The starting design was a 92-residue minibinder that laid its first and third helices against a DUF3006 domain-containing protein from Chitinophaga. All structures and binding outcomes here were computed, not measured.

Target sequence: MEQFTLDFDLDGKGYIVVVTPQTMPDGTIYNARLEDLDIRFLPAEDGSLLPVSTTGADPRLLNAIATRILERVNAKNRGKDMGSIP

Starting design: SEQELRQAILDAVLKFYLAILKYRRIIREAKAAGDKEEEEKAKAELKKAKEEALAEFEEVRAAIIATGDPMKLFFFETVRATLLKEYERAMQ

This is the structural model for those sequences.
């Protein structure tokens, strides 16, 4: 279970988000921490992430984090699927 | 309190989400095994979890409305709708 960090700008403000994947028997959820925010991202069947926050976070920020989690996860999967190059 | 509402939201959402994940797996395993009895039993359990979740969601929704916070209400309604879609996918 490898923790990772997102580092990005949104609307001129920089964000550093620590993401901790939590693997369970029936799936993985992604716990994101940003300052005082705790956000749980719940994978949906269609491949999207449902954000669940204990505070009312800006939907644009939640979407930016979800997008980047998926990009990081998909990049790891692509690296694992690399085989012979034709 | 605000802390109690935050915890109630999280508890209600995660309880239903985890039930969806669990019973989706059991339903799919039962289908693959041709075990219709287990499939229907798992669907009944997931339907019970949905009914309980909807009741809890109504209490949470009422509490959110009482705060007068439209962003929290919009967020909660989006979560509720998405979980119901995931439920429907699990039920086929």
């Amino acid at each position: 279970m490898e923790q990772f960090t997102l580092d990005f700008d949104l609307d001129g403000k920089g964000y550093i988000v620590v993401v901790t994947p939590q693997t369970m028997p029936d799936g993985t959820i992604y716990n994101a921490r940003l300052e005082d925010l705790d956000i749980r991202f719940l994978p949906a069947e269609d491949g999207s992430l449902l954000p669940v926050s204990t505070t009312g976070a800006d939907p644009r920020l939640l979407n930016a984090i979800a997008t980047r989690i998926l990009e990081r996860v998909n990049a790891k999967n692509r690296g694992k699927d690399m085989g012979s190059i034709p | 309190s605000e802390q109690e509402l935050r915890q109630a939201i999280l508890d209600a959402v995660l309880k239903f989400y985890l039930a969806i994940l669990k019973y989706r797996r059991i339903i799919r395993e039962a289908k693959a095994a041709g075990d219709k009895e287990e499939e229907e039993k798992a669907k009944a359990e997931l339907k019970k979890a949905k009914e309980e979740a909807l009741a809890e969601f109504e209490e949470v929704r009422a509490a959110i409305i009482a705060t007068g916070d439209p962003m929290k209400l919009f967020f909660f309604e989006t979560v509720r709708a998405t979980l119901l879609k995931e439920y429907e996918r699990a039920m086929q």

Helix 1 ran from the target's Thr54, across strand residues Arg40, Leu42 and Val52, to the acidic loop residues Asp26 and Glu45. Helix 3 covered the target's Leu50 to Ser53 and also reached Ala44 and Glu45. Each variant was compared with the parent sequence, the best design up to that point. Swaps always refer to binder residues.

## Variant 1: position 86

Glu86 to Asn changed a helix 3 residue that rested on the target's Ala44 and hydrogen-bonded to the backbone of Glu45, despite their like charges. The predicted consequence for binding was a large loss, and the swap was dropped. The complex could not be modelled with confidence. Asparagine may have been too short to keep the backbone bond.

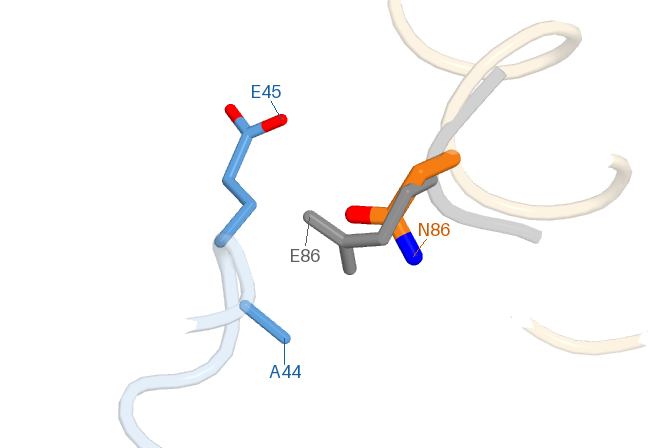
Glu86 to Asn beside the target's Ala44 and Glu45, with the old side chain gray, the new one orange and target residues blue. Each close-up shows one of several predicted models, with close polar atoms joined by dashes; the discussion ignores those that don't recur across predictions.

## Variant 2: positions 6 and 21

Arg6 to Thr and Leu21 to Arg altered helix 1 where it touched the target's Thr54 and Asp26, respectively. With both in place, the binder appeared in the model to fall far short of the parent sequence, which stayed. Thr6 still met Thr54, while Arg21 lay against Asp26 and hydrogen-bonded to the backbones of Asp26 and Pro43. These contacts did not explain the loss.

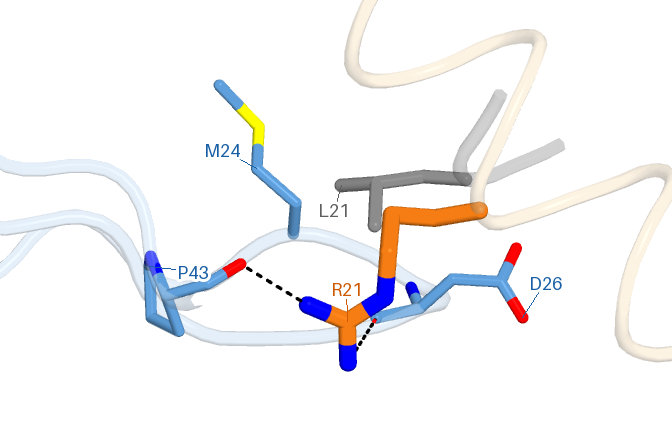
Leu21 to Arg with the target's Met24, Asp26 and Pro43.

## Variant 3: position 18

Leu18 to Ser replaced a helix 1 side chain that leaned on the target's Met24. The prediction was that this strengthened binding, and it was carried forward. Ser18 only grazed Met24, so that hydrophobic contact seemed dispensable. A smaller residue may have let the helix settle more comfortably.

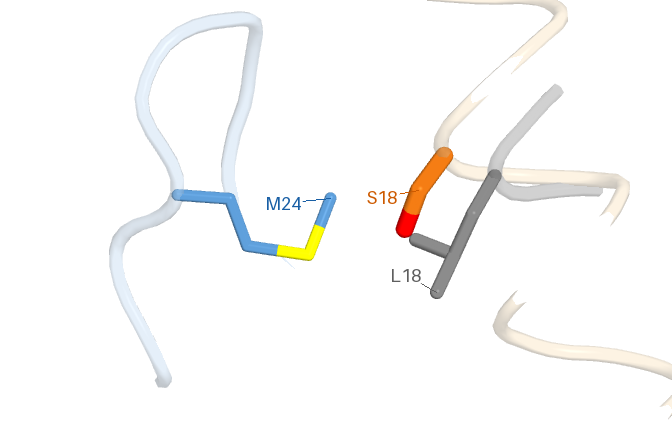
Leu18 to Ser near the target's Met24.

## Variant 4: positions 28 and 89

Arg28 to Lys changed a helix 1 salt bridge partner of the target's Glu45, and Arg89 to Val changed a helix 3 residue that brushed Glu45 and Asp46. Carrying both, the binder was expected to attach less firmly, so neither was kept. Lys28 preserved the salt bridge and Val89 sat against Glu45. Less positive charge beside this acidic loop was a possible cause, though the swaps were not separated.

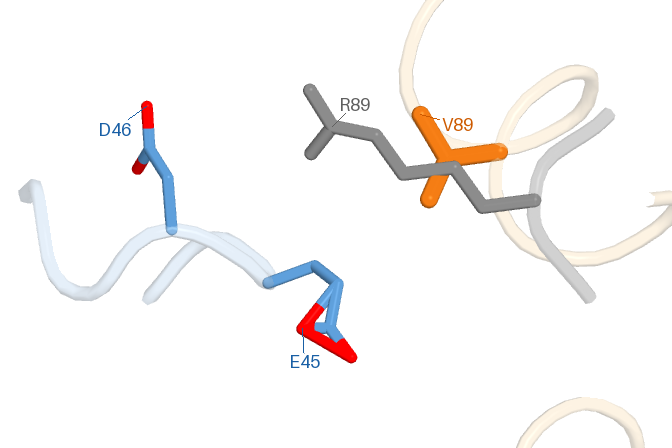
Arg89 to Val beside the target's Glu45 and Asp46.

## Variant 5: position 14

Leu14 to Asp put a charge where helix 1 touched the target's Leu42. This variant was predicted to bind far less avidly than the parent sequence and was set aside. Asp14 formed a salt bridge with the target's Arg40 but left Leu42. The ion pair probably could not repay the lost hydrophobic packing and the cost of stripping water from a carboxylate.

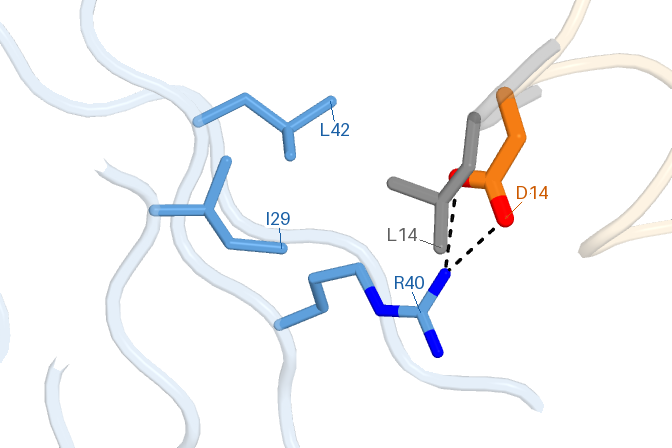
Leu14 to Asp among the target's Ile29, Arg40 and Leu42.

## Variant 6: position 24

Arg24 to His replaced a helix 1 residue that lay along the target's Glu45 and formed a salt bridge with it. The parent sequence was modelled as much the better binder and remained. His24 still touched Glu45, but without the salt bridge. Shorter and mostly uncharged, histidine was probably a poor partner for that carboxylate.

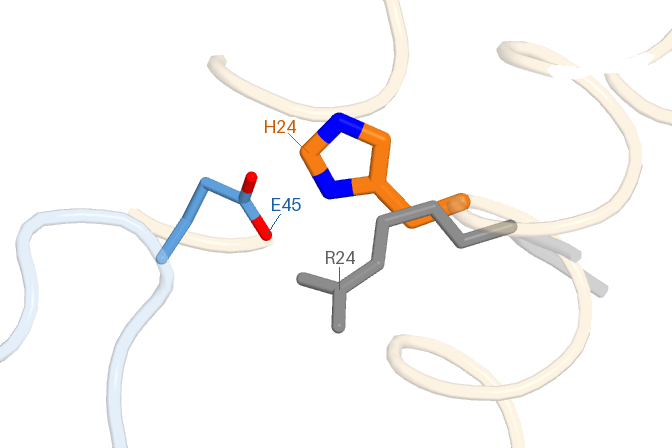
Arg24 to His next to the target's Glu45.

## Variant 7: positions 75 and 82

Phe75 to Asn and Thr82 to Val changed helix 3 residues that touched the target's Leu62 and Leu50, respectively. The computed result was a gain in binding, and both entered the parent sequence.

Asn75 hydrogen-bonded to the backbone of the target's Ala57, and Val82 stayed on Leu50. The binder's Met71 newly reached Gly56 and Pro59, and its Lys72 reached Thr55. A small amide may have suited the loop's backbone better than a bulky ring, and valine may have suited the nonpolar Leu50, but neither swap could be credited alone.

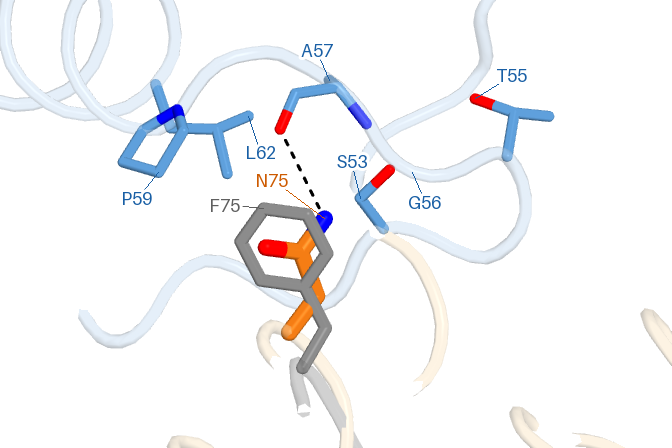
Phe75 to Asn with the target's Ser53, Thr55, Gly56, Ala57, Pro59 and Leu62.

## Variant 8: positions 17 and 72

Tyr17 to Leu removed a helix 1 ring that covered the target's Leu42 and Pro43 and hydrogen-bonded to the Pro43 backbone. Lys72 to Leu changed a helix 3 contact with Thr55. With these in place, the modelled binder greatly underperformed the parent sequence, and the pair was dropped. Leu72 touched both Thr54 and Thr55, but Leu17 kept only Leu42. The likelier culprit was position 17, since leucine's side chain cannot hydrogen-bond.

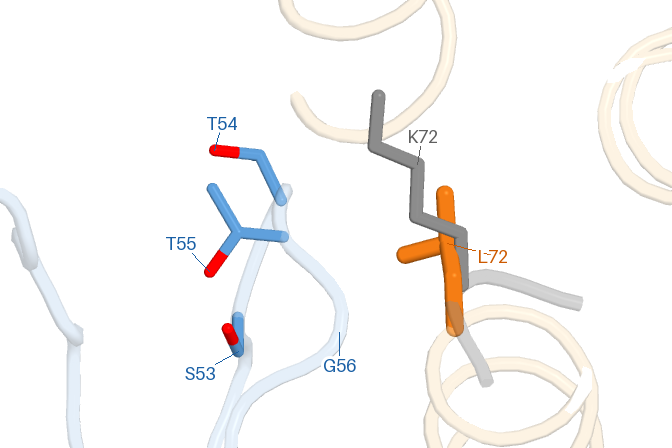
Lys72 to Leu along the target's Ser53 to Gly56.

## Variant 9: position 13

Val13 to Tyr enlarged a helix 1 residue seated on the target's Val52. The forecast was much weaker binding, and valine stayed. Tyr13 still met Val52, and helix 3 gained contacts with the target's Ser53 and Leu50. However, the binder's Leu14 left Leu42 and its Met71 left Gly56 and Pro59, suggesting that the ring had wedged the binder out of position.

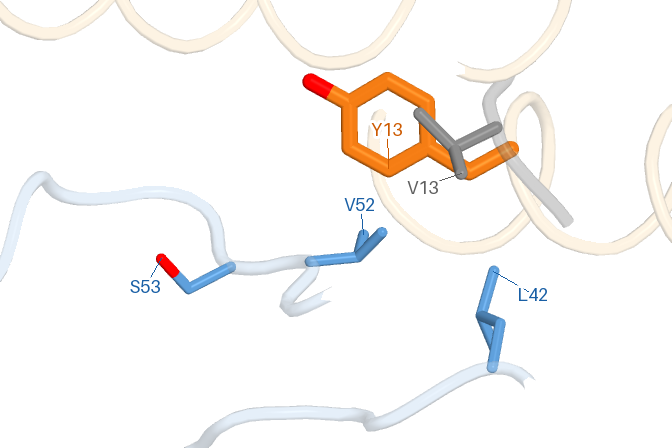
Val13 to Tyr among the target's Leu42, Val52 and Ser53.

## Variant 10: positions 6 and 17

Arg6 to Thr shortened a residue touching the target's Thr54 and Thr55, while Tyr17 to His changed the ring on Leu42 and Pro43. Carrying the pair, the binder was predicted to hold far less firmly, and neither was retained. His17 kept tyrosine's contacts, including the backbone hydrogen bond, whereas Thr6 reached only Thr54. Suspicion fell on Arg6 to Thr, which variant 2 shared, although it was never tried alone.

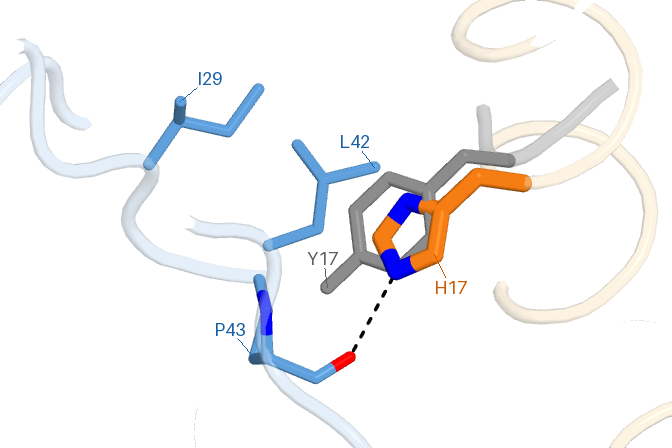
Tyr17 to His with the target's Ile29, Leu42 and Pro43.

## Variant 11: position 25

Arg25 to Gln neutralized a helix 1 residue that formed a salt bridge with the target's Asp26. The variant was expected to bind much less avidly than the parent sequence and was discarded. Gln25 made no lasting contact with the target. The lost ion pair may have mattered in this parent sequence, though that did not establish a general need for it.

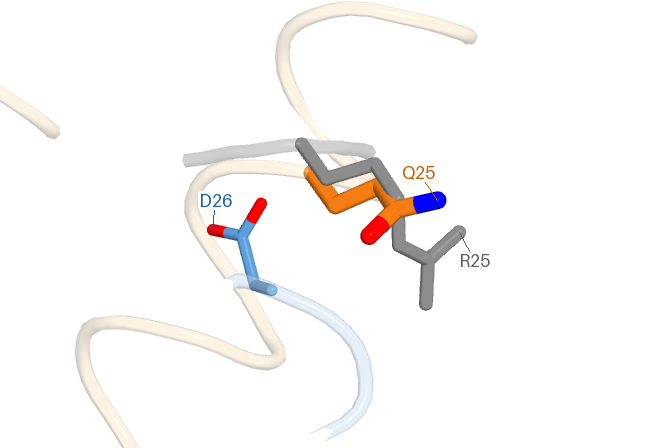
Arg25 to Gln near the target's Asp26.

## Variant 12: position 74

Phe74 to Val shrank a helix 3 residue that rested on the target's Pro59. In the prediction, it roughly matched the parent sequence, which was retained. Val74 had no stable contact with the target, so the ring's contact with Pro59 probably contributed little.

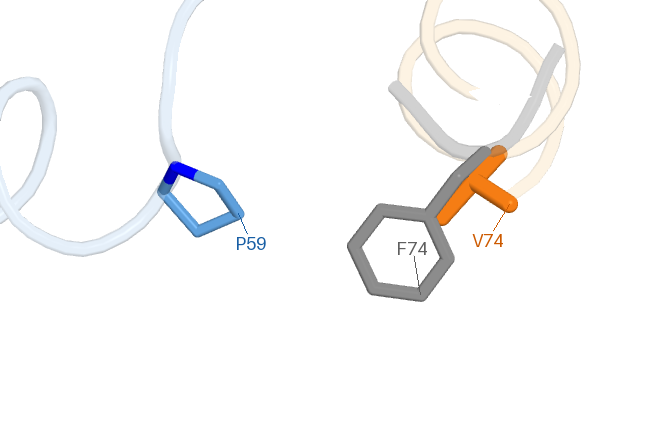
Phe74 to Val near the target's Pro59.

## Variant 13: positions 72 and 82

Lys72 to Leu and Val82 to Leu changed helix 3 where it met the target's Thr55 and Leu50, respectively. The modelled effect on binding was a gain, and both were carried forward.

Leu72 spanned Thr54 and Thr55, and Leu82 remained on Leu50. The binder's Asn75 added a hydrogen bond to the Thr55 backbone and its Arg89 formed a salt bridge with Asp46, while its Val79 left Leu50 and Val52. The leucines may together have reseated the helix on these nonpolar groups. The result also pointed further toward Tyr17 to Leu as the problem in variant 8.

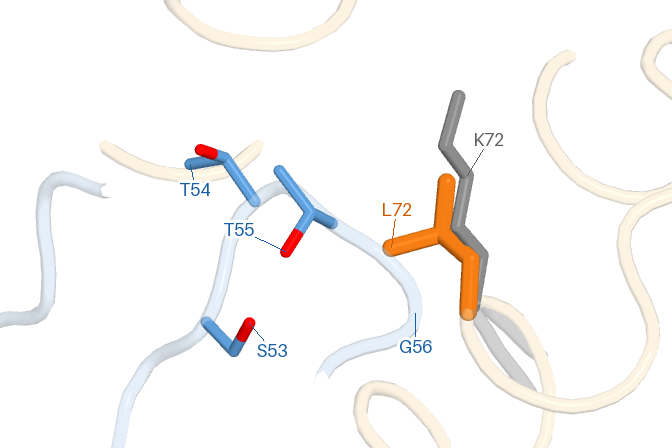
Lys72 to Leu beside the target's Ser53, Thr54, Thr55 and Gly56.

## Variant 14: positions 9 and 10

Ile9 to Phe and Leu10 to Phe enlarged helix 1 neighbours that touched the target's Thr54, with Leu10 also on Arg40. With both rings present, computed binding fell far below that of the parent sequence, which stayed. Both kept those contacts and reached Val52, as did the binder's Val79. But its Leu72 and Asn75 lost Thr55, and its Leu83 lost Leu50. The added bulk probably displaced helix 3.

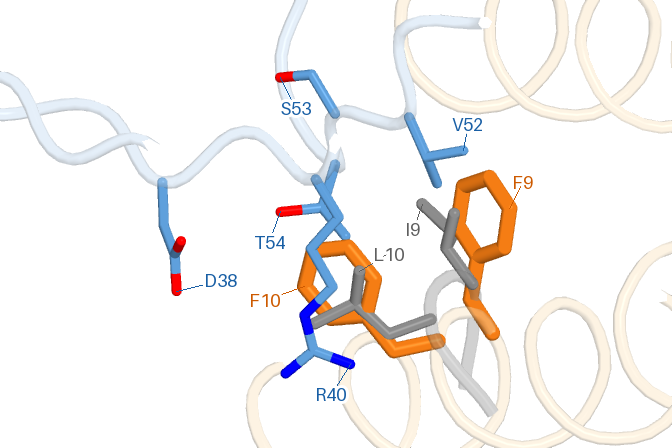
Ile9 to Phe and Leu10 to Phe with the target's Asp38, Arg40 and Val52 to Thr54.

## Variant 15: positions 10 and 72

Leu10 to Val trimmed a contact with the target's Arg40 and Thr54, and Leu72 to Pro replaced the residue spanning Thr54 and Thr55. The pair was predicted to weaken binding and was not adopted. Val10 kept its partners and added Val52, but Pro72 made no consistent contact. Despite some gains elsewhere, the binder's Ile9 and Met71 also lost their contacts. Proline may have distorted helix 3, though its effect was not isolated.

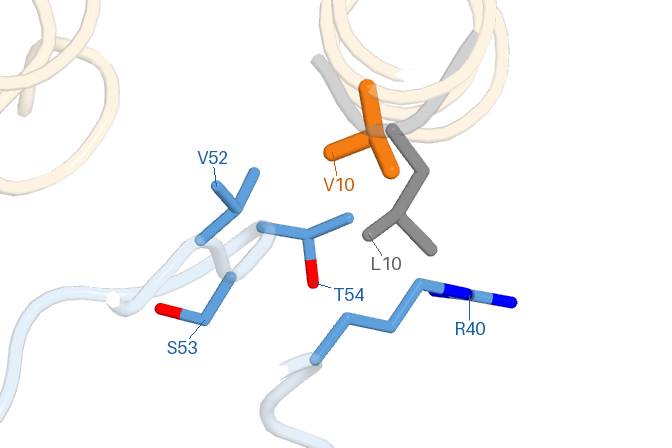
Leu10 to Val with the target's Arg40, Val52, Ser53 and Thr54.

## Variant 16: positions 72 and 86

Leu72 to Glu added a charge against the target's Thr54 and Thr55, while Glu86 to Met changed the residue touching Ala44 and bonded to the Glu45 backbone. Carrying these, the binder was expected to attach far more weakly, and both were dropped. Each new side chain merely skimmed the target. The Glu45 backbone bond disappeared, as did the bond from the binder's Asn75 to Thr55. Contacts gained elsewhere apparently could not offset loosening at both ends of helix 3.

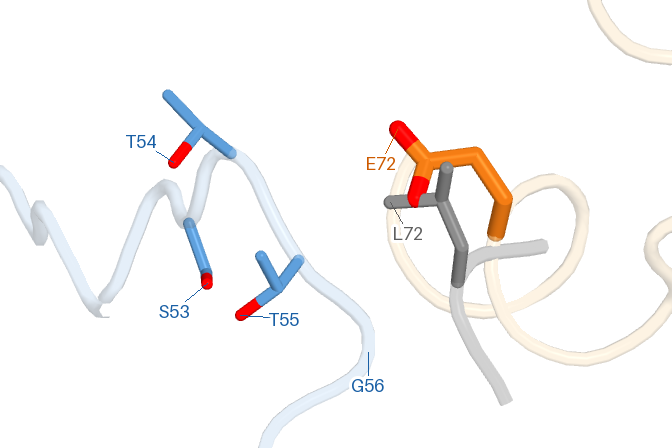
Leu72 to Glu along the target's Ser53 to Gly56.

## Variant 17: position 25

Arg25 to Ser removed the charge paired with the target's Asp26. The variant was predicted to bind about as well as the parent sequence, which stayed. Ser25 had no persistent target contact, and the binder's Arg24 and Arg89 lost contact with Glu45, including Arg24's salt bridge. The contacts did not explain the contrast with glutamine in variant 11. Perhaps the intervening helix 3 swaps had made these salt bridges less important.

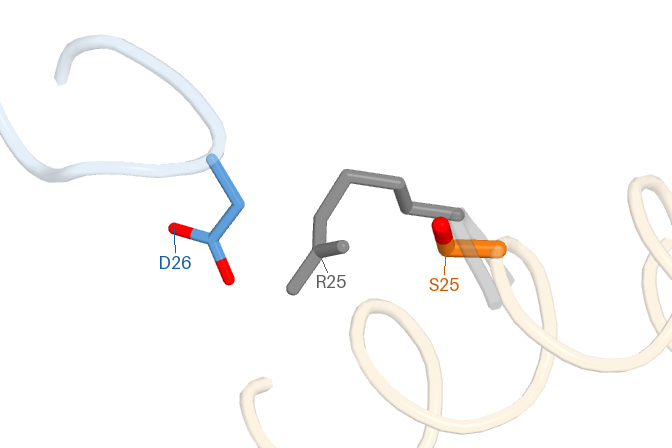
Arg25 to Ser near the target's Asp26.

## Variant 18: position 74

Phe74 to Tyr added a hydroxyl to the ring resting on the target's Pro59. The parent sequence was roughly equalled in modelled binding and was kept. Tyr74 still lay on Pro59. Together with the valine result, this suggested a tolerant position.

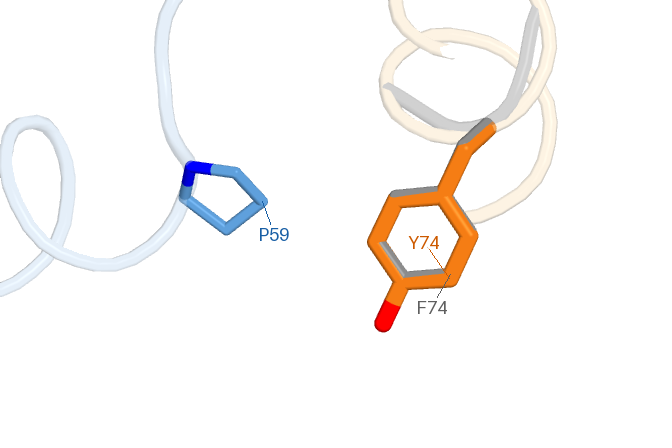
Phe74 to Tyr against the target's Pro59.

## Variant 19: position 17

Tyr17 to His, on its own, replaced the ring that touched the target's Leu42 and hydrogen-bonded to the Pro43 backbone. It made no clear difference to predicted binding, and tyrosine stayed. His17 touched Leu42 and Pro43 and kept the bond, so either polar ring seemed to serve. This added to the suspicion of Arg6 to Thr in variant 10, although the parent sequence had since changed.

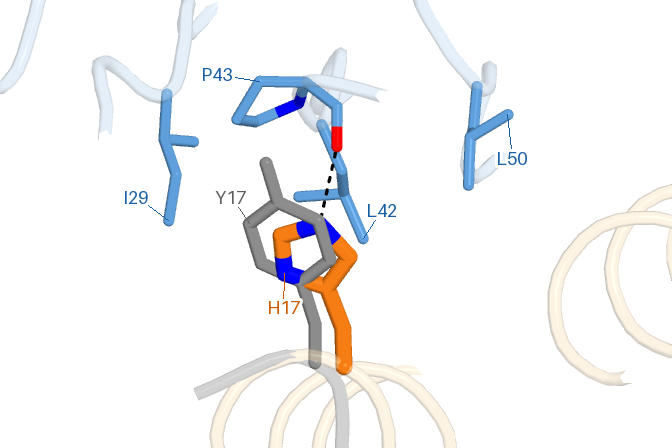
Tyr17 to His among the target's Ile29, Leu42, Pro43 and Leu50.

## The resulting design

The best design was variant 13, which differed from the start by Leu18 to Ser, Lys72 to Leu, Phe75 to Asn and Thr82 to Leu. It was predicted to bind far better than the start, with a confidently modelled interface.

Final design: SEQELRQAILDAVLKFYSAILKYRRIIREAKAAGDKEEEEKAKAELKKAKEEALAEFEEVRAAIIATGDPMLLFNFETVRALLLKEYERAMQ

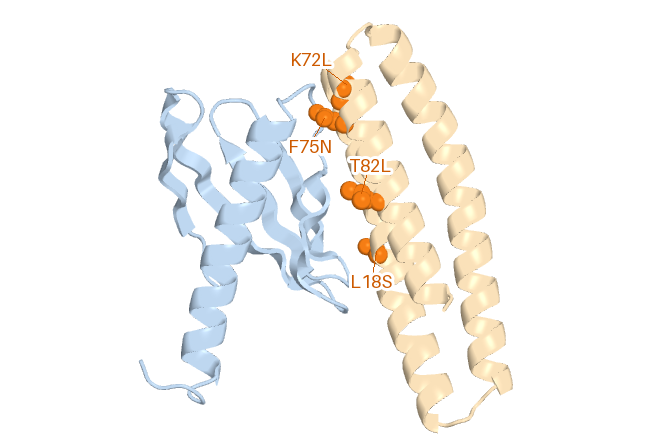
The whole final complex, with the target pale blue, the binder pale orange and side chains that differ from the start as orange spheres.

On helix 1, the predictions favored aliphatic residues at binder positions 9, 10, 13 and 14, over the target's Thr54, Arg40, Val52 and Leu42. They favored a ring able to hydrogen-bond to the Pro43 backbone at 17, a small serine at 18 and, less certainly, arginine at 6. Arginines at 24, 28 and 89 suited the target's Glu45 and Asp46, though the need for salt bridges, especially from position 25 to Asp26, seemed to vary with the parent sequence.

On helix 3, they favored leucine at 72 against the target's Thr54 and Thr55, asparagine at 75 for that loop's backbone, and leucine at 82 on Leu50, each introduced as part of a pair. Glutamate was preferred at 86 for the Glu45 backbone, while position 74 was permissive.

The predictions argued against aromatic bulk at 13 or at 9 and 10 together, aspartate at 14, histidine at 24 and, from paired swaps only, proline or glutamate at 72. Above all, they favored keeping the hydrogen bonds from binder positions 17, 75 and 86 to the target's backbone.